The target is chloroplastic FAD synthetase 1 (RIBF1) from Arabidopsis thaliana.

Target sequence: AEGLSPVAGGIVALGKFDALHIGHRELAIQAARIGTPYLLSFVGLAEVLGWKPRAPIVAKCDRKRVLSSWASYCGNIAPVEFEIEFASVRHLNPQQFVEKLSRELRVCGVVAGENYRFGYRASGDASELVRLCKDFGISAYIINSVMDKNQVSVNTEEEDSKSKERGQVSSTRVRHALAAGDVRYVTELLGRPHRVISRTRTQDLTSKRGRISLQTSSLLNLPPGNGVYKACSLIVGDKHPISCKVIVDTSNLYIETEEERFHNSDESQEFQLLGIEFG

Starting nanobody sequence: ELQLVESGGGLVQAGGSLTVSCAASGRTFSDYAMGWSRQAPGKERELVAGITSGGSTYYADTVKGRFTISRDNAKNTLYLQMNSLKPEDTAMYYCAAKPSYWYDLSDDYDYWGQGTQVTVSG

Structure prediction before any mutation:
């Protein structure tokens, strides 16, 4: 099409969808209640702003799997991610952005969180989004923040007895939990186990006495902090997950398992994607 | 690269006031949304205030009415004025920045300072 996006006629969730955490999932769920759900994401931000890129929370190649897993929450329709180059929108004021949604992208509606900001210098807020969408004939739905459901475990040796008030689920919380090695809490925030993807040479998938050694530089997304993780799963291609222990240090990631070979009989590719689930 | 350095922390009595500052260097300060987060011992980091490059503000409910975030773009400095301080405000306070374009002021800051300690006694 002559510049039409695949989101025409759809309901787009607006936000920064780096973690695809349960707050992001809620936006998709609400979009799906109204129509065909999309996530509208920006790409190219670091380059445009001159920032060093950070390791993503979800590997780009793994995002479709995560979104497909949301189908059961979204009326059996997995949300589809649509990417916009940030350079093409960075200077738009709020009205110009809503005009783009209406006239160029042809969306029928939008879903955004209550703290959503948009437009140049973040000059638009959720109330302005609703007003502008009305002016341009598209629906707008503002969604309350998803709160972290931390439960105090009193009188147990397994947890600190201190009560913690937790706030809004956020990508910042996910990154901090990962850095702390708290993969159980990461699972709560994401609504799924954290999966790390490595682009691994096929020859390196052969276990030596049950151990595979990877460099952290081969990882496509953010691993948990240094430590030993005993309840992990190794995913090679479309095979059943293999139980494993994972040891993470600054330079290396070691996978210990009973399996000695992991690749298919007809693997001619030099590299394969290896999945490691924590928790 | 953007660099953030906090200062102004210290010991203060309950009911008192304190201003913490964050000096930014590297990239153009006016292109950033800025925020203050805090972390008390044994607790998760909490965003307490945010401010867009255009001056719109956000406050966590726990500090609303007591704390004021402000910025001076000419001096590349972010401020947090803290009034009516309580012992539970004791924490390491961190300056944070993200591109001033889109998204929730309460989420996913890209740059962080080293922190400055605020201790409220009494």
């Amino acid at each position: 099409a002559e510049g039409l996006s695949p989101v025409a006629g759809g309901i787009v969730a607006l936000g920064k969808f780096d973690a695809l955490h349960i707050g992001h999932r809620e936006l998709a769920i609400q979009a799906a209640r109204i129509g065909t759900p999309y996530l509208l994401s920006f790409v190219g931000l670091a380059e445009v702003l001159g920032w060093k890129p950070r390791a993503p929370i979800v590997a780009k190649c793994d995002r479709k799997r995560v979104l497909s897993s949301w189908a059961s929450y979204c009326g059996n329709i997995a949300p589809v991610e649509f990417e916009i180059e940030f350079a093409s929108v960075r200077h738009l004021n709020p009205q110009q952005f809503v005009e783009k949604l209406s006239r160029e992208l042809r969306v029928c509606g939008v879903v955004a969180g209550e703290n959503y900001r948009f437009g140049y210098r973040a000059s638009g807020d959720a109330s302005e989004l609703v007003r502008l969408c009305k002016d341009f004939g598209i629906s707008a739905y503002i969604i309350n923040s998803v709160m972290d459901k931390n439960q105090v475990s009193v009188n147990t040796e397994e947890e600190d007895s201190k009560s913690k008030e937790r706030g809004q689920v956020s990508s910042t919380r996910v990154r901090h939990a990962l850095a702390a090695g708290d993969v159980r809490y990461v699972t709560e925030l994401l609504g799924r186990p954290h999966r790390v993807i490595s682009r691994t040479r096929t020859q390196d998938l052969t276990s030596k006495r049950g151990r595979i050694s990877l460099q952290t530089s081969s990882l496509l997304n953010l691993p948990p902090g240094n430590g030993v993780y005993k309840a992990c799963s190794l995913i090679v291609g479309d095979k059943h997950p293999i139980s494993c222990k994972v040891i993470v240090d600054t330079s290396n990631l070691y996978i210990e398992t009973e399996e000695e070979r992991f690749h298919n009989s007809d693997e001619s590719q030099e590299f394969q994607l290896l999945g490691i689930e924590f928790g | 690269e953007l660099q953030l350095v906090e200062s102004g922390g210290g010991l203060v009595q309950a009911g008192g006031s304190l201003t913490v500052s964050c000096a930014a260097s590297g990239r153009t300060f006016s292109d950033y949304a800025m925020g203050w987060s805090r972390q008390a011992p044994g607790k998760e980091r909490e965003l307490v205030a945010g401010i867009t490059s255009g001056g719109s503000t956000y406050y966590a409910d726990t500090v609303k009415g007591r704390f004021t975030i402000s910025r001076d773009n000419a001096k590349n400095t972010l401020y947090l004025q803290m009034n009516s301080l309580k012992p539970e405000d004791t924490a390491m306070y961190y300056c944070a920045a993200k591109p001033s374009y889109w998204y929730d002021l309460s989420d996913d800051y890209d740059y962080w300072g080293q922190g400055t300690q605020v201790t409220v006694s009494g």

All structures and binding outcomes here come from computation, not measurement.

Trial 1 makes the mutation R27F in the binder's CDR1 loop (numbering is sequential along each chain). Arg27 rests against the target's Gly50. The R27F variant should bind slightly more tightly than the starting design. Phe27 finds no lasting partner, so local contacts do not explain the gain, although elsewhere the binder's Tyr103 now meets target Leu45. This variant becomes the parent sequence, on which further mutations are made.

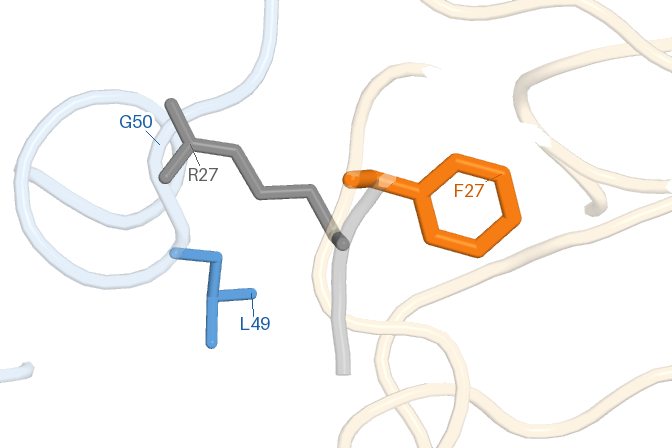
R27F near target Leu49 and Gly50, with the old side chain gray, the new one orange and target residues blue. Each close-up shows one of several predicted models, with close polar atoms joined by dashes; the description keeps to bonds found in a majority of the models.

Trial 2 is F27R+S56D. Phe27 has no stable contact, and Ser56 in CDR2 only grazes target Arg117. With both mutations applied, predicted binding is maintained. Arg27 hydrogen-bonds to the backbone of target Gly50, and Asp56 forms a salt bridge with Arg117. That charge pair may only offset the small cost of giving up Phe27. The parent sequence stays.

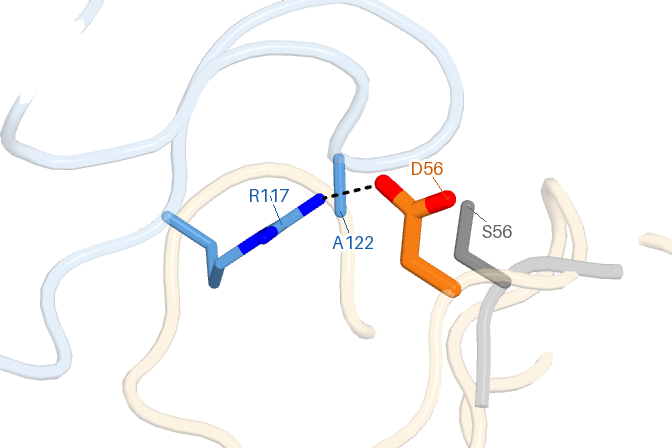
S56D beside target Arg117 and Ala122.

Trial 3, F27R+S53Y, pairs the same reversion with a change at Ser53, which brushes target Arg121. Should the binder carry both, its affinity is expected to hold steady. Tyr53 lies against Arg121, while Arg27 just reaches target Leu49 and Gly50. Aromatic rings often sit well against arginine, but this contact apparently adds little, and neither mutation is kept.

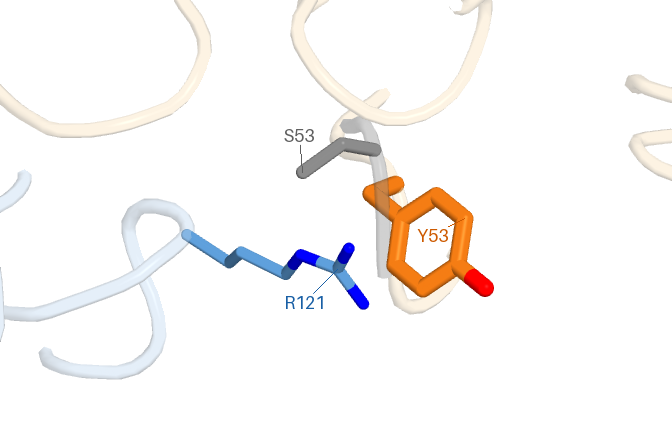
S53Y beside target Arg121.

Trial 4, F27R+A33Y, changes two CDR1 residues that make no consistent contact with the target. The variant shows reduced binding in the prediction and is dropped. The binder cannot be placed reliably, so there are no new contacts to read. Since Arg27 is tolerated in other designs, suspicion falls on Tyr33, whose bulk may disturb the neighboring loops.

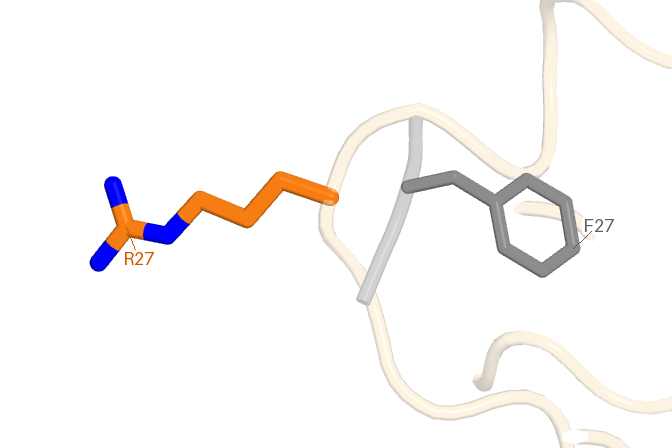
F27R, with the old binder laid onto the new pose and no target residue near enough to draw.

Trial 5 is F27R+D108E. Phe27 is unengaged, but Asp108 in CDR3 touches target Lys16, hydrogen-bonds to Ser171 and, through its backbone, to Thr172, and sits near the like-charged Asp18. The computed verdict is that binding worsens. No trustworthy binding geometry emerges. Glutamate keeps the charge but is one methylene longer, which may be too much for this closely fitted polar site. The parent sequence is unchanged.

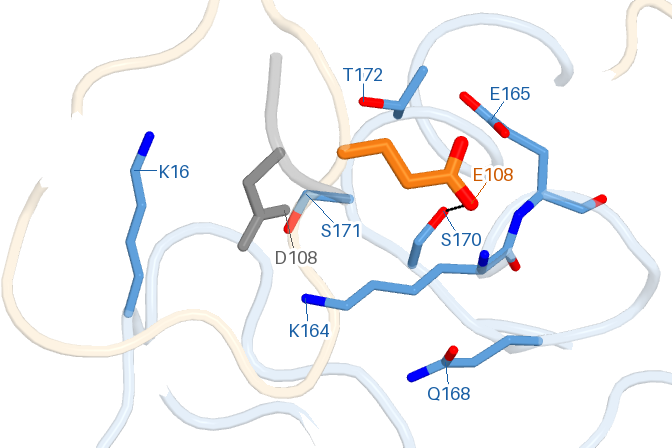
D108E among target residues including Lys16, Ser171 and Thr172.

Trial 6 is F27R+K98E. Neither Phe27 nor Lys98, at the base of CDR3, holds a contact with the target. Were the binder to take on both, the predicted result would be an improvement in binding. Glu98 forms a salt bridge with target Lys16, and Arg27 touches target Gly50 and Trp51. Because Arg27 restores the original residue, this variant differs from the start only by K98E, which therefore earns the credit. Replacing a positive charge with a negative one near Lys16 is the likely benefit. This becomes the parent sequence.

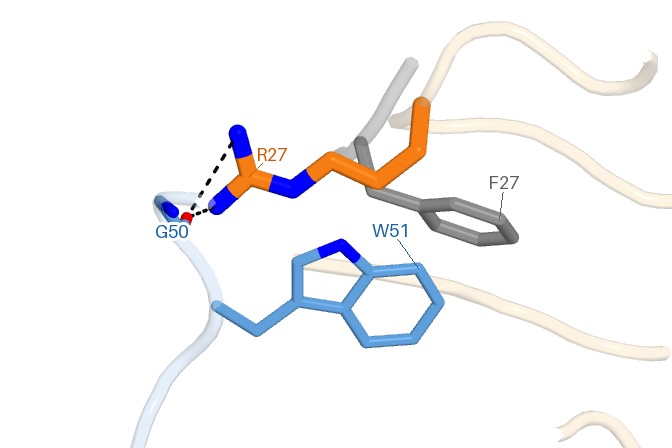
F27R beside target Gly50 and Trp51.

Trial 7 is W102V. Trp102 in CDR3 nestles among target Phe42, Phe86, Val89, Arg90, Phe97, Phe118 and Gly119. The W102V variant should, by prediction, bind less tightly than the parent sequence. Val102 reaches only target Phe42 and Tyr116, and the binder shifts, gaining CDR2 contacts with target Arg117. Valine is hydrophobic too, but probably too small to fill this largely aromatic pocket. Trp102 stays.

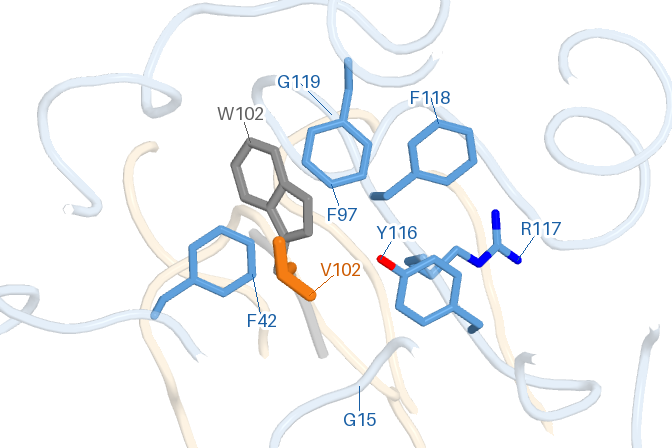
W102V among target residues including Phe42, Phe97, Tyr116 and Phe118.

Trial 8 is E98K+S106P. Glu98 pairs with target Lys16, and Ser106 hydrogen-bonds to target Asn115 and Gln168. With these mutations applied, modelled binding is greatly reduced. The complex has no dependable arrangement. The reversion removes a helpful charge, while proline lacks serine's hydroxyl and backbone NH and restricts the loop's shape. Either change could contribute, and both are discarded.

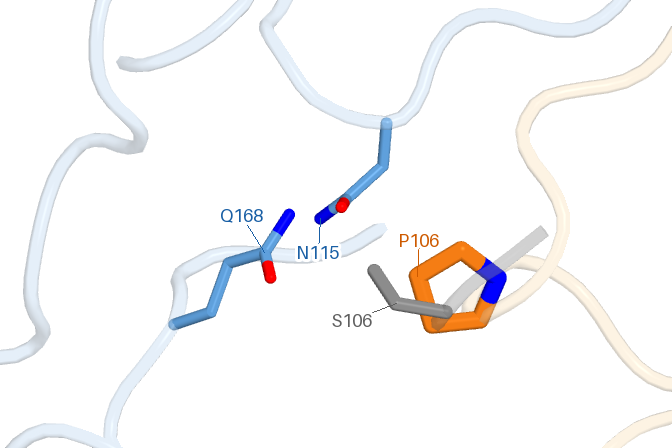
S106P beside target Asn115 and Gln168.

Trial 9, E98K+L105S+S106Y, alters those same two residues along with Leu105, which leans on target Arg117 and shares a backbone hydrogen bond with Asn115. Should the binder carry all three, its predicted affinity falls sharply. Again the placement is too uncertain to interpret. Besides losing Glu98, the loop may fit poorly with a smaller residue at 105 and a much larger one at 106, but the effects cannot be separated. None is carried forward.

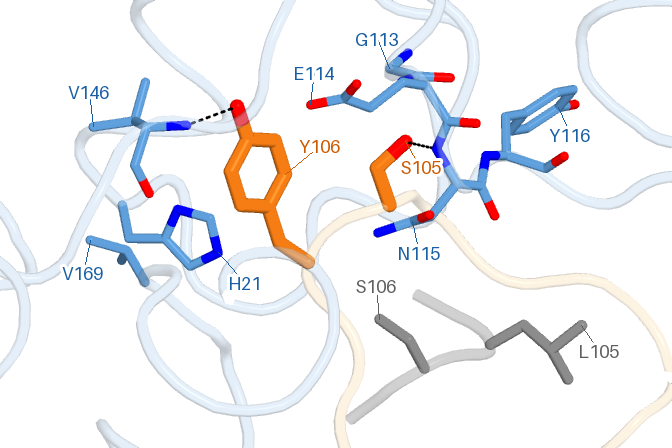
L105S+S106Y near target Glu114, Asn115 and Tyr116, with the old binder laid onto the new pose.

Trial 10 is Y103E+Y109F. Tyr103 touches target Arg117 and Ala122 and makes a backbone-to-backbone hydrogen bond with Arg117, while the backbone of Tyr109 bonds to target Thr172. The variant shows improved binding in the model. Glu103 keeps the Arg117 bond and lies against target Lys16, whereas Phe109 only skims Thr172 and His176. The binder shifts, and its Thr52 and Gly54 gain hydrogen bonds to the backbones of target Ala122 and Arg121, respectively. An acid plausibly suits the positive surroundings of Lys16 and Arg117, though neither mutation is tested alone. Both enter the parent sequence.

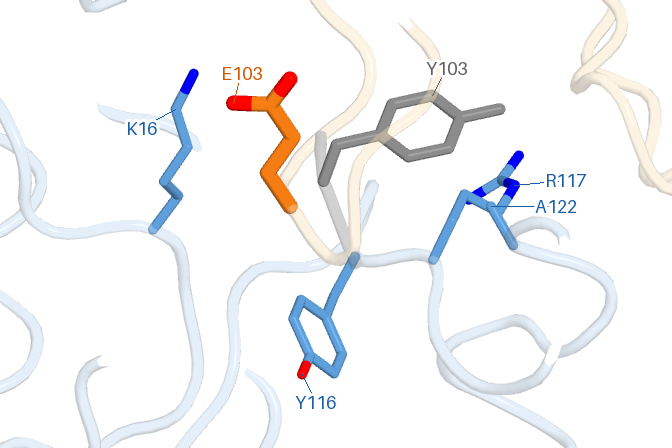
Y103E among target Lys16, Tyr116, Arg117 and Ala122.

Trial 11 is E98K+E103F+F109Y. In the shifted complex, Glu98 hydrogen-bonds to target Thr172, Glu103 meets Lys16 and Arg117, and Phe109 is scarcely engaged. The computed verdict is that binding is far worse. Phe103 retains the backbone bond and touches target Gly15, Lys16, Phe42 and Leu45, while Lys98 and Tyr109 make only glancing contacts. Several CDR2 contacts disappear. The ring's extra packing apparently cannot make up for undoing the earlier mutations, including both added acids. The parent sequence stands.

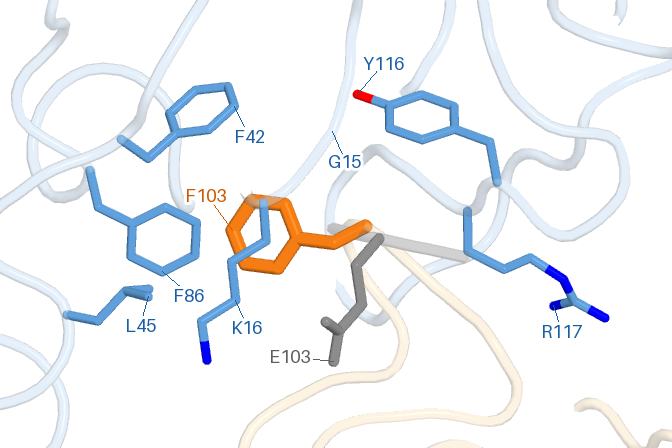
E103F among target residues including Gly15, Lys16, Phe42 and Leu45.

Trial 12 is G50A+E98K. The binder's own Gly50, in CDR2, has no regular target partner, and Glu98 bonds to target Thr172. Were the binder to take on both, no change in binding would be expected. Neither Ala50 nor Lys98 engages the target. Glu98 thus seems less important than before, perhaps because Glu103 now supplies a negative charge near target Lys16. The variant is not adopted.

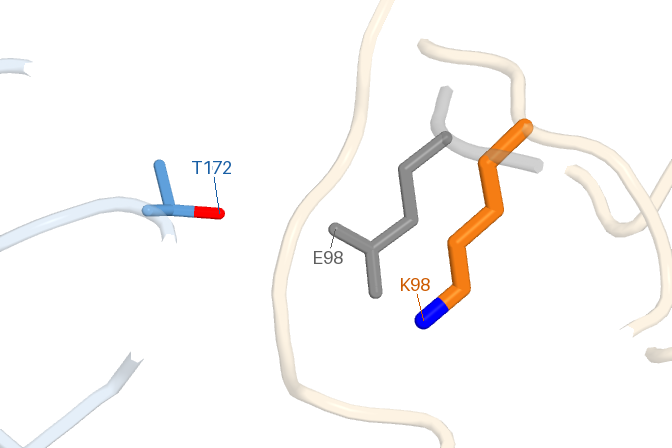
E98K beside target Thr172.

Trial 13 makes G50A alone, replacing that same unengaged glycine. The variant should bind about as well as the parent sequence, according to the prediction. Ala50 also makes no persistent contact, so its methyl group seems tolerated without being useful. This supports reading E98K as roughly neutral in trial 12. Gly50 is retained.

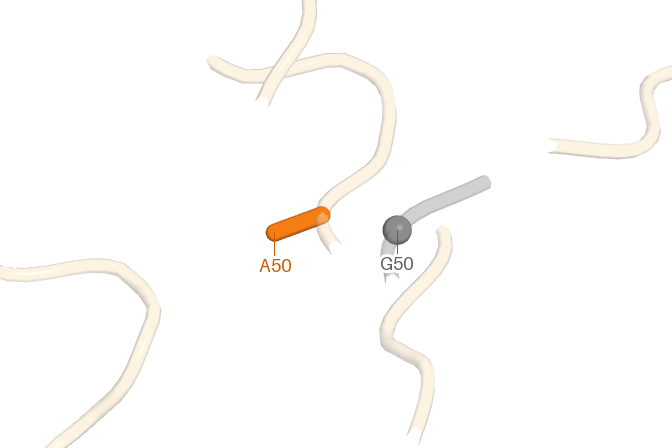
G50A in the binder, with no target residue near enough to draw.

Trial 14 is R27F+E98K. Arg27 now lightly touches target Lys52, and Glu98 has its bond to Thr172. With the pair applied, predicted binding is maintained. Neither new side chain settles against the target. Salt bridges appear elsewhere, from binder Asp31 to target Arg121 and from binder Glu44 to target Arg173, without a net benefit. Any effects of the two mutations are probably small or cancel, and the parent sequence is kept.

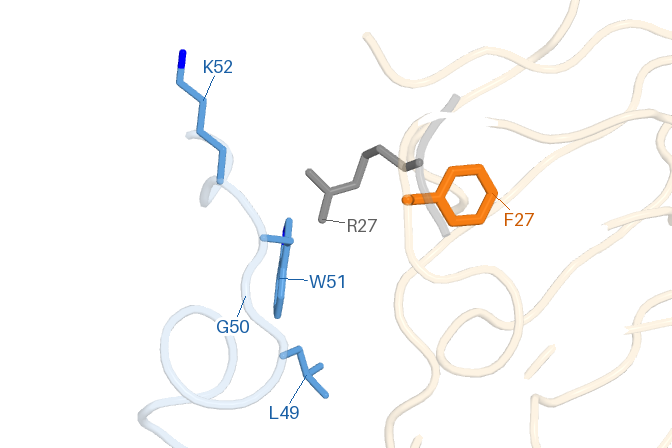
R27F near target Leu49, Gly50, Trp51 and Lys52.

The best design is that of trial 10, which carries K98E+Y103E+Y109F relative to the start. It is predicted to bind far better than the starting nanobody, with moderate confidence in the modelled interface.

Final sequence: ELQLVESGGGLVQAGGSLTVSCAASGRTFSDYAMGWSRQAPGKERELVAGITSGGSTYYADTVKGRFTISRDNAKNTLYLQMNSLKPEDTAMYYCAAEPSYWEDLSDDFDYWGQGTQVTVSG

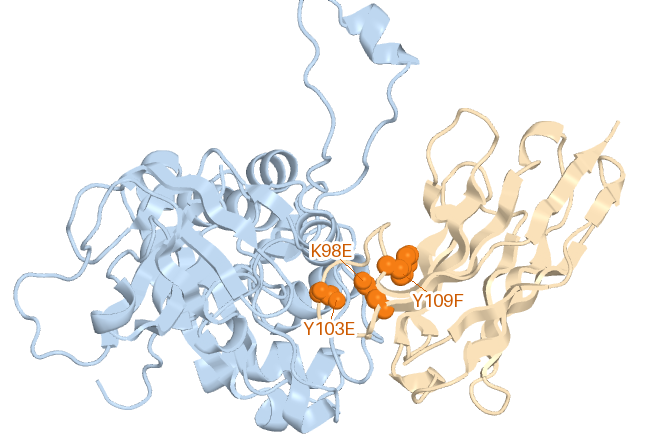
The whole final complex, with the target pale blue, the binder pale orange and the side chains of K98E+Y103E+Y109F as orange spheres.

The predictions favor a binder anchored by CDR3, with a large aromatic residue, Trp102, in the target pocket lined by Phe42, Phe86, Phe97 and Phe118. They also favor negative charge near target Lys16: Glu98 helps on its own, but appears dispensable once Glu103 and Phe109 are present. Further binder acids meet the target's positive charges, Asp107 and Asp108 pairing with Arg173, and Asp110 with Arg54. Binder Pro99 and Tyr101 cover target Trp51, and the backbone at positions 103 and 105 bonds to target Arg117 and Asn115. Small CDR2 residues add hydrogen bonds to target Arg117, Arg121 and Ala122.

The mutations tried at binder positions 27, 50, 53 and 56 offer little. The predictions argue against shrinking Trp102 and, less directly because the mutations come in combinations, against giving up both acids at 98 and 103, placing a bulky residue at 33, lengthening Asp108, or replacing Leu105 with serine and Ser106 with proline or tyrosine.